Interviewer: The binder covers a surface of helices and loops on 6-carboxy-5,6,7,8-tetrahydropterin synthase from Acidobacteriota, where hydrophobic and charged side chains mingle.

The target sequence is: MKVHGREYEIVVSVQKTFRGSHSLPARPELHGHLWEVEFSVSGPLDPSTGMVCDMLVLSDFFGPYTRELDNGNLHELPMFQQADELVSLTAKYPTCDTLAHYFLWRITPDFEKDPRFSRLRLCEITVCIWEENKSRRWGRASIRPRGT

The 93-residue minibinder starts as: RTYEDLDRAVRKFMFHNLEDFPADEAVAYFEEYFEAGGRDPFAVYYYFKVGARSRDPREVLRRADRYLAELERQGVDVEMFRRVIAMLAARMN

Modelled complex:
């Protein structure tokens, strides 16, 4: 897309939430948080629709990935197994950082196979954690592919 | 049962505590999912995790290895799942 002769790209994002429990080294008891995940996609504008992609299509595509974690213990994911033999292969703790990695790893194959997204890139996933019993987020992390 | 019903059921088994659900019944849902064309590598991991408590955990391991090999031929990076499954299998007697 050109603006005054320069090339730009449009990024379209959808947000999903889920509740999941985790623990941390300093707080080893399982405790729950609301998690927010922002999925960002880029690609050419379709002049016939005025959209990079229909946001309802993106929302329906991304929804299952957060929904399947809802009301779960995030340590049950294989990459968060806490056995000493697995520490060097997996992260020990579900955090914004490691969940962003999880979602990118989980989603990329399905996104790249879907012909609806053949001209699009999954360009960023951001995971936010919200304070218990409050309506504000208190941490976030993002993962994005490196350039070429 | 349709593929969508199997996929939905398997995803519930993947992310929640299954200790009270009969392991052999869960194993059957996973196997039916794979036979219907399901190829989620996370489903393979949870299939083995539940199936370690089934009546035939060695057969579950053999099938899990086969499913991972098929995914690898399709270009899926299965190394993490293979390593985690191998570590869990080494703890079976």
């Amino acid at each position: 897309m050109k603006v005054h002769g320069r090339e730009y790209e449009i990024v379209v994002s959808v947000q999903k939430t889920f509740r999941g429990s985790h623990s941390l080294p300093a707080r080893p008891e399982l405790h729950g948080h609301l998690w927010e995940v922002e999925f960002s996609v880029s690609g050419p504008l379709d002049p016939s629709t005025g959209m990079v992609c229909d946001m309802l299509v993106l929302s329906d595509f991304f929804g299952p990935y957060t929904r399947e974690l809802d009301n779960g213990n995030l340590h049950e994911l294989p990459m968060f197994q806490q056995a000493d033999e697995l520490v060097s292969l997996t992260a020990k703790y579900p955090t914004c950082d490691t969940l962003a990695h999880y979602f990118l790893w989980r989603i990329t194959p399905d996104f790249e196979k879907d012909p609806r997204f053949s001209r699009l890139r999954l360009c960023e996933i951001t995971v936010c954690i919200w304070e218990e019993n409050k309506s504000r987020r208190w941490g976030r992390a993002s993962i994005r592919p490196r350039g070429t | 049962r349709t593929y969508e019903d199997l996929d939905r059921a398997v995803r519930k088994f993947m992310f929640h505590n299954l200790e009270d659900f009969p392991a052999d019944e869960a194993v059957a849902y996973f196997e039916e999912y794979f036979e219907a064309g399901g190829r989620d590598p996370f489903a393979v991991y949870y299939y083995f995790k539940v199936g370690a408590r089934s009546r035939d955990p060695r057969e579950v391991l053999r099938r899990a290895d086969r499913y991972l090999a098929e995914l690898e031929r399709q270009g899926v990076d299965v190394e993490m799942f293979r390593r985690v499954i191998a570590m869990l299998a080494a703890r079976m007697n």

How do they meet?

Designer: Mainly through binder helices 1, 3 and 5. All structures and outcomes here are computed, and none is measured.

Interviewer: What about the binder substitutions F15L and P41E?

Designer: F15, in helix 1, rests against target E68, L69 and L77; P41, in helix 3, has no steady partner. The mutant ranks far lower, with no reliable placement on the target. Losing proline's rigidity or the ring's bulk might be responsible.

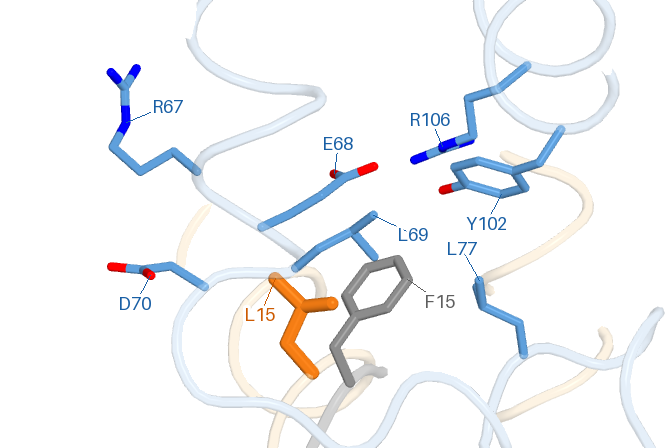
F15L on the parent's pose near target E68, L69 and L77, with the old side chain gray, the new orange and target residues blue. Throughout, dashed lines are the polar contacts of just the one model drawn; the text goes by what most predictions agree on, which may be fewer bonds.

Interviewer: And F15V, D40L, F81W and M87L?

Designer: Besides F15, these replace loop residue D40, salt-bridged to target R106, and two helix 5 residues: F81 meets target P78 and W105, and M87 meets target L86. The set is expected to hurt greatly. Its pose is uncertain, but leucine cannot keep that bridge, which may contribute.

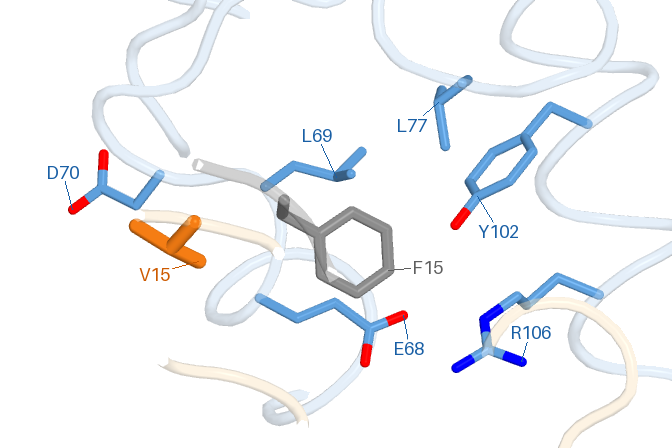
F15V on the parent's pose near target E68, L69 and L77.

Interviewer: How about F15K, F42M, M80L and F81Y?

Designer: Alongside F15 and F81, this changes F42 in helix 3, lying against target P78, Y102, W105 and R106, and M80 in helix 5, touching target M79. It ranks far higher and becomes the parent sequence. M42 and Y81 keep their predecessors' partners, while K15 retains only target E68. L80 now reaches target P78, M79, L89 and W105, and binder V84 gains target P78 and Q81. Fuller hydrophobic packing probably helps, though no substitution is isolated.

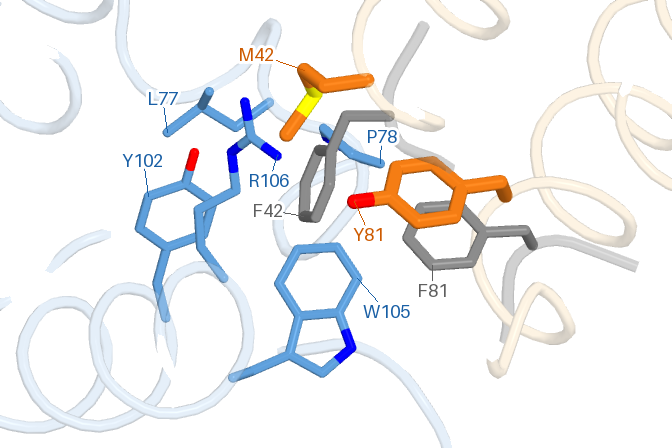
F42M and F81Y beside target P78, Y102, W105 and R106.

Interviewer: What do K15Y, M42V, Y46W and R91T do?

Designer: K15 and M42 have the contacts just described; Y46 in helix 3 grazes target L77, and R91 in helix 5 grazes target A83. The mutant ranks much lower and lacks a dependable pose. Valine may be too short to fill methionine's place.

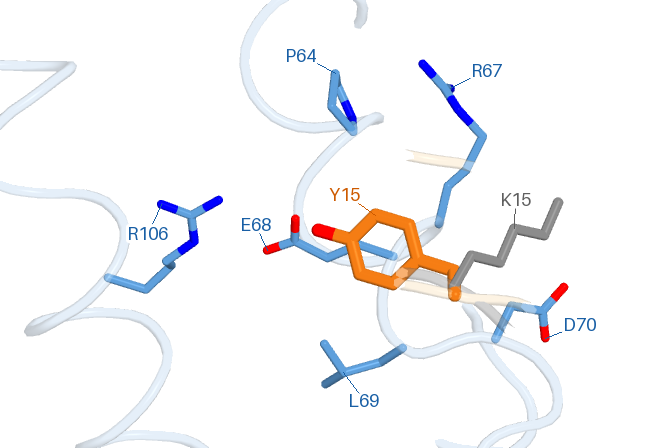
K15Y on the parent's pose near target R67, E68 and D70.

Interviewer: And V84S with L88V?

Designer: In helix 5, V84 nestles against target P78, Q81 and L86, while L88 skims target Q81. This pair is expected to hurt badly. No convincing complex emerges, perhaps because polar serine suits that largely hydrophobic patch poorly.

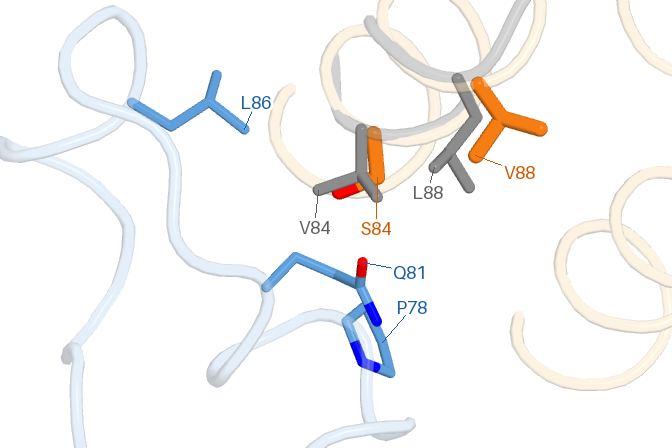
V84S and L88V on the parent's pose near target P78, Q81 and L86.

Interviewer: What of K15Y, K49Y, E79N and L80M?

Designer: K15 touches target E68, and K49 in helix 3 forms a salt bridge with target E76. In helix 5, E79 brushes target L89, and L80 covers the patch around target M79. The mutant ranks far lower, its placement unresolved. Removing the charge pair and altering leucine's fit could both matter.

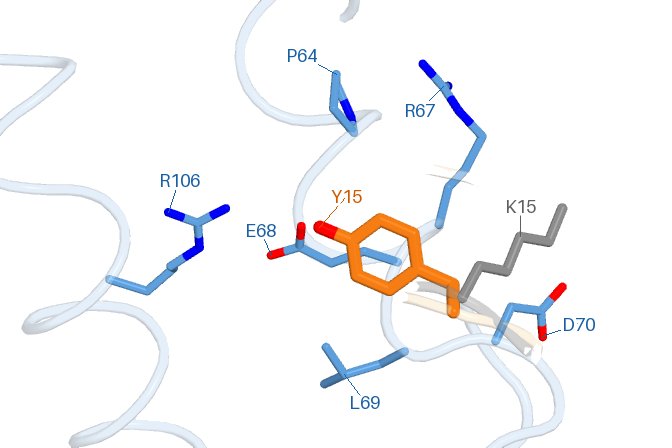
K15Y overlaid on the parent near target R67, E68 and L69.

Interviewer: How do D40N, Y45N, Y46E and L80I fare?

Designer: D40 pairs with target R106, Y46 grazes target L77, and L80 covers its hydrophobic patch. Y45, in helix 3, lies against target P78 and hydrogen-bonds to target Q81 and the backbone of target E76. Together the substitutions are expected to hurt severely. There is no trustworthy pose, but asparagine lacks both aspartate's charge and tyrosine's reach, plausibly weakening both anchors.

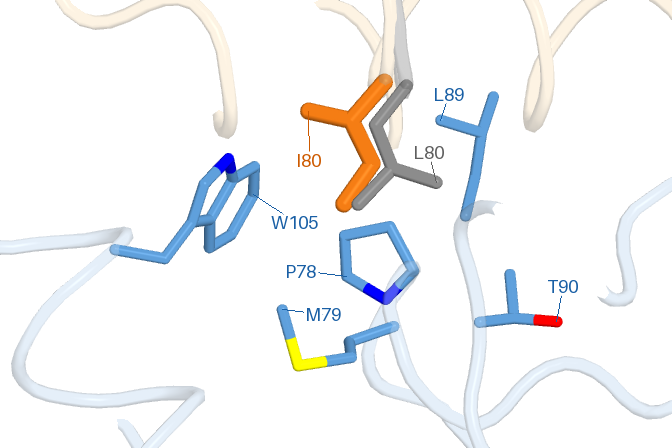
L80I on the parent's pose near target P78, M79, L89 and W105.

Interviewer: And Y81E with V84I?

Designer: Y81 leans on target P78 and W105, and V84 on target P78, Q81 and L86. This ranks far lower, without a clear docking position. Putting a charge against proline and tryptophan is probably costly, and isoleucine might crowd its neighbors.

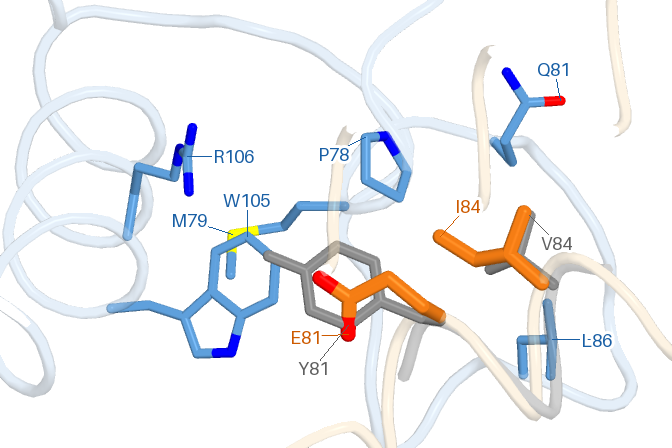
Y81E and V84I on the parent's pose near target P78, L86 and W105.

Interviewer: What happens with K15R, D40E, M87I and R91M?

Designer: In the parent sequence, K15 meets target E68, D40 bridges to target R106, M87 lies along target A83, E85 and L86, and R91 grazes target A83. The mutant ranks much lower. E40 keeps the bridge, but R15 sits against the similarly charged target R67. I87 shifts to target Q82, A83 and L86, and M91 has no stable contact. Binder Y45 loses its hydrogen bond to target Q81, and L80 loses target L89, suggesting a wider loosening.

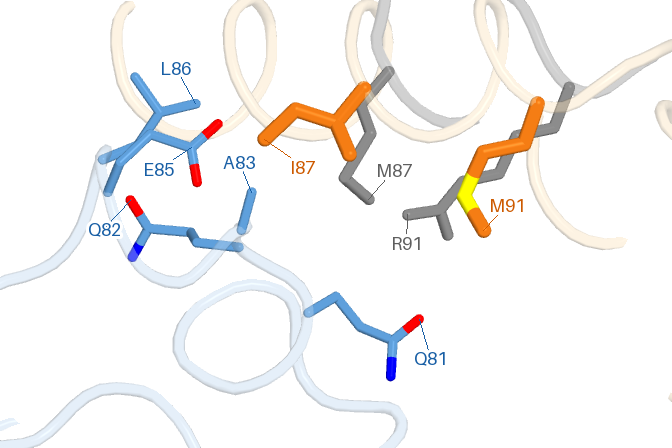
M87I and R91M beside target Q82, A83, E85 and L86.

Interviewer: And K15W with M87E?

Designer: Again K15 starts against target E68, and M87 along the target's A83 to L86 loop. These are expected to hurt substantially. W15 keeps that partner, but E87 only skims target Q81 and Q82, and binder L80 and R83 both lose target L89. Glutamate may be unwelcome near acidic target E85.

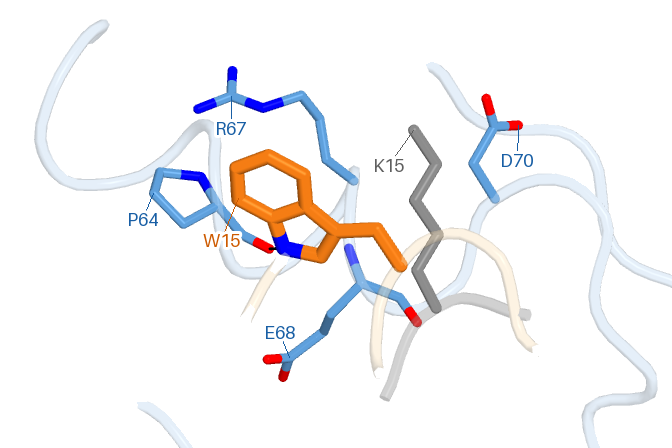
K15W beside target R67, E68 and D70.

Interviewer: What about K15R with M87Y?

Designer: The old contacts are the same, target E68 and that loop. This mutant ranks higher and becomes the parent sequence. R15 only brushes target R67, E68 and D70. Y87 lies along target A83, E85 and L86, and binder R91 gains a salt bridge to target E85. The ring may seat the loop well for that pairing, although R15's share cannot be separated.

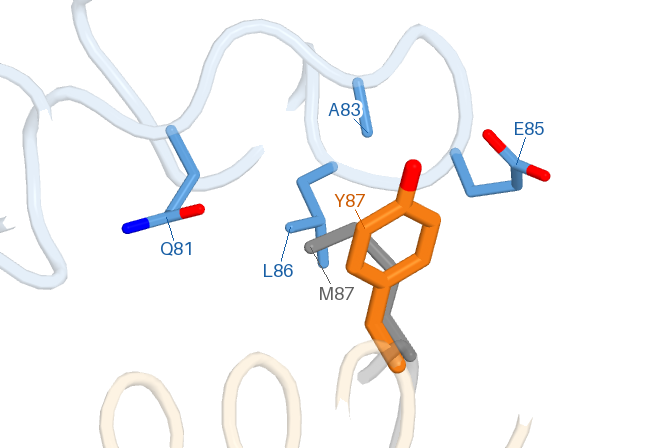
M87Y beside target A83, E85 and L86.

Interviewer: How about D40E, K49I, R83N and Y87R?

Designer: D40 and K49 bridge to target R106 and E76, respectively; R83 in helix 5 touches target L89, and Y87 covers the loop. The combination ranks far lower, with no credible pose. Losing lysine's charge pair or tyrosine's flat surface could explain it.

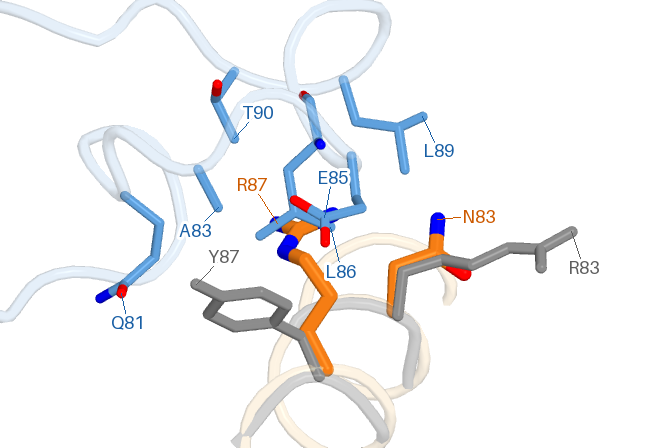
Y87R and R83N on the parent's pose near target E85, L86 and L89.

Interviewer: And D40S with Y87R?

Designer: D40 holds target R106, and Y87 meets target A83, E85 and L86. Replacing both is expected to hurt greatly, and the placement is uncertain. Serine cannot form the salt bridge, and arginine may pack poorly despite the nearby acid.

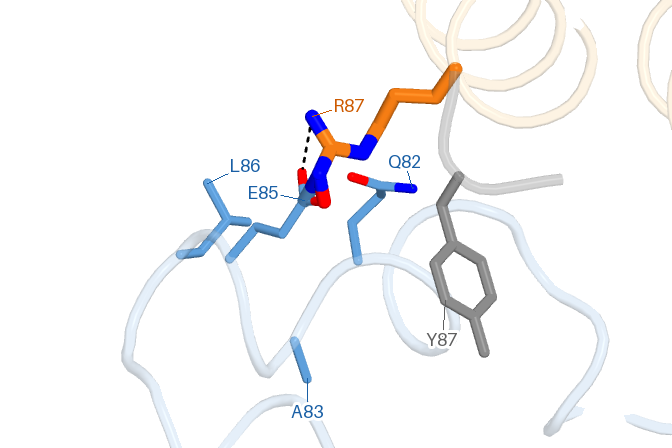
Y87R beside target A83, E85 and L86.

Interviewer: What of L80M with L88F?

Designer: L80 contacts target P78, M79, L89 and W105, while L88 skims target Q81. The mutant ranks lower. F88 now rests on target Q81, but M80 keeps only target M79 and W105, and binder K49 loses its salt bridge. Branched leucine seems to fill this patch better, though phenylalanine may contribute to the decline.

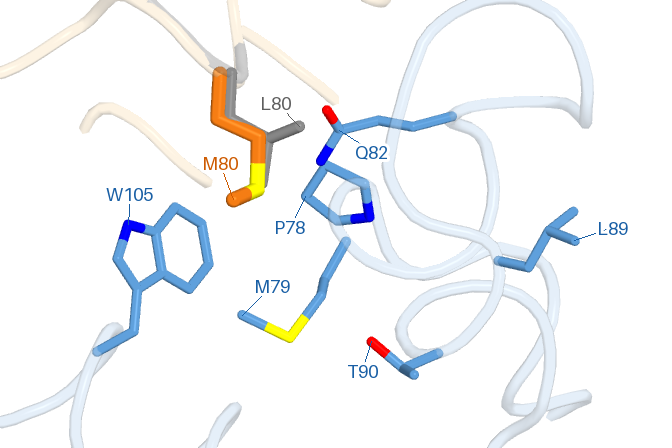
L80M beside target P78, M79, L89 and W105.

Interviewer: And D40S, M42R, L80F and Y81F?

Designer: D40 pairs with target R106, and the other three all touch target P78 and W105. This ranks far lower, and no pose is well supported. R42 would plausibly bring positive charge near target R106 just as that residue's acidic partner disappears.

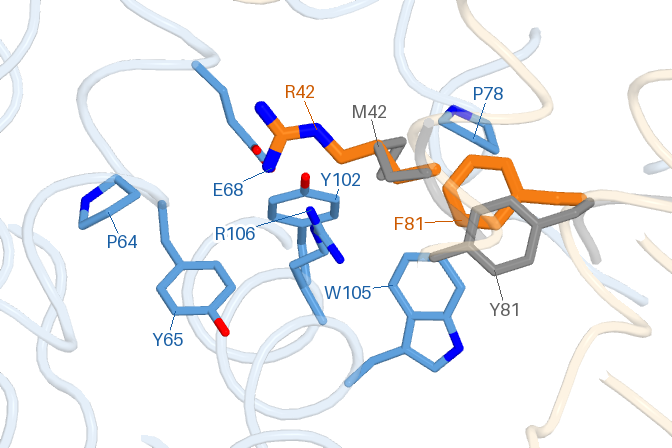
M42R and Y81F on the parent's pose near target P78, Y102, W105 and R106.

Interviewer: Which design is best overall?

Designer: The one carrying F15R, F42M, M80L, F81Y and M87Y relative to the start. It ranks far higher than the starting design, with a confidently predicted interface.

Its sequence is: RTYEDLDRAVRKFMRHNLEDFPADEAVAYFEEYFEAGGRDPMAVYYYFKVGARSRDPREVLRRADRYLAELERQGVDVELYRRVIAYLAARMN

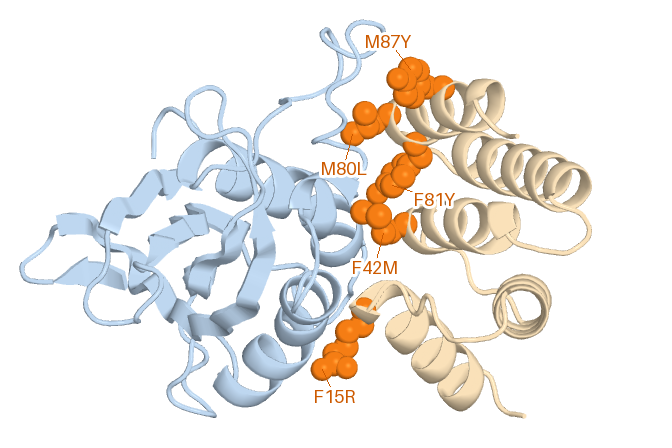
The final complex, with the target pale blue, the binder pale orange and side chains changed from the start as orange spheres.

Interviewer: What does this target want from a binder?

Designer: The predictions favor hydrophobic packing around target P78 and W105, supplied by binder M42, L80, Y81 and V84. They favor tyrosine at binder position 45 for packing and hydrogen bonds, and at 87 against the target's A83 to L86 loop. Around these, binder D40, K49 and R91 pair with target R106, E76 and E85, respectively. Binder position 15 ends up making little contact.

They disfavor mutants that put charge at binder positions 42, 81 or 87, small polar residues at 45 or 84, or neutral ones at 40 or 49. Since every mutant combines substitutions, each single-position preference remains an inference.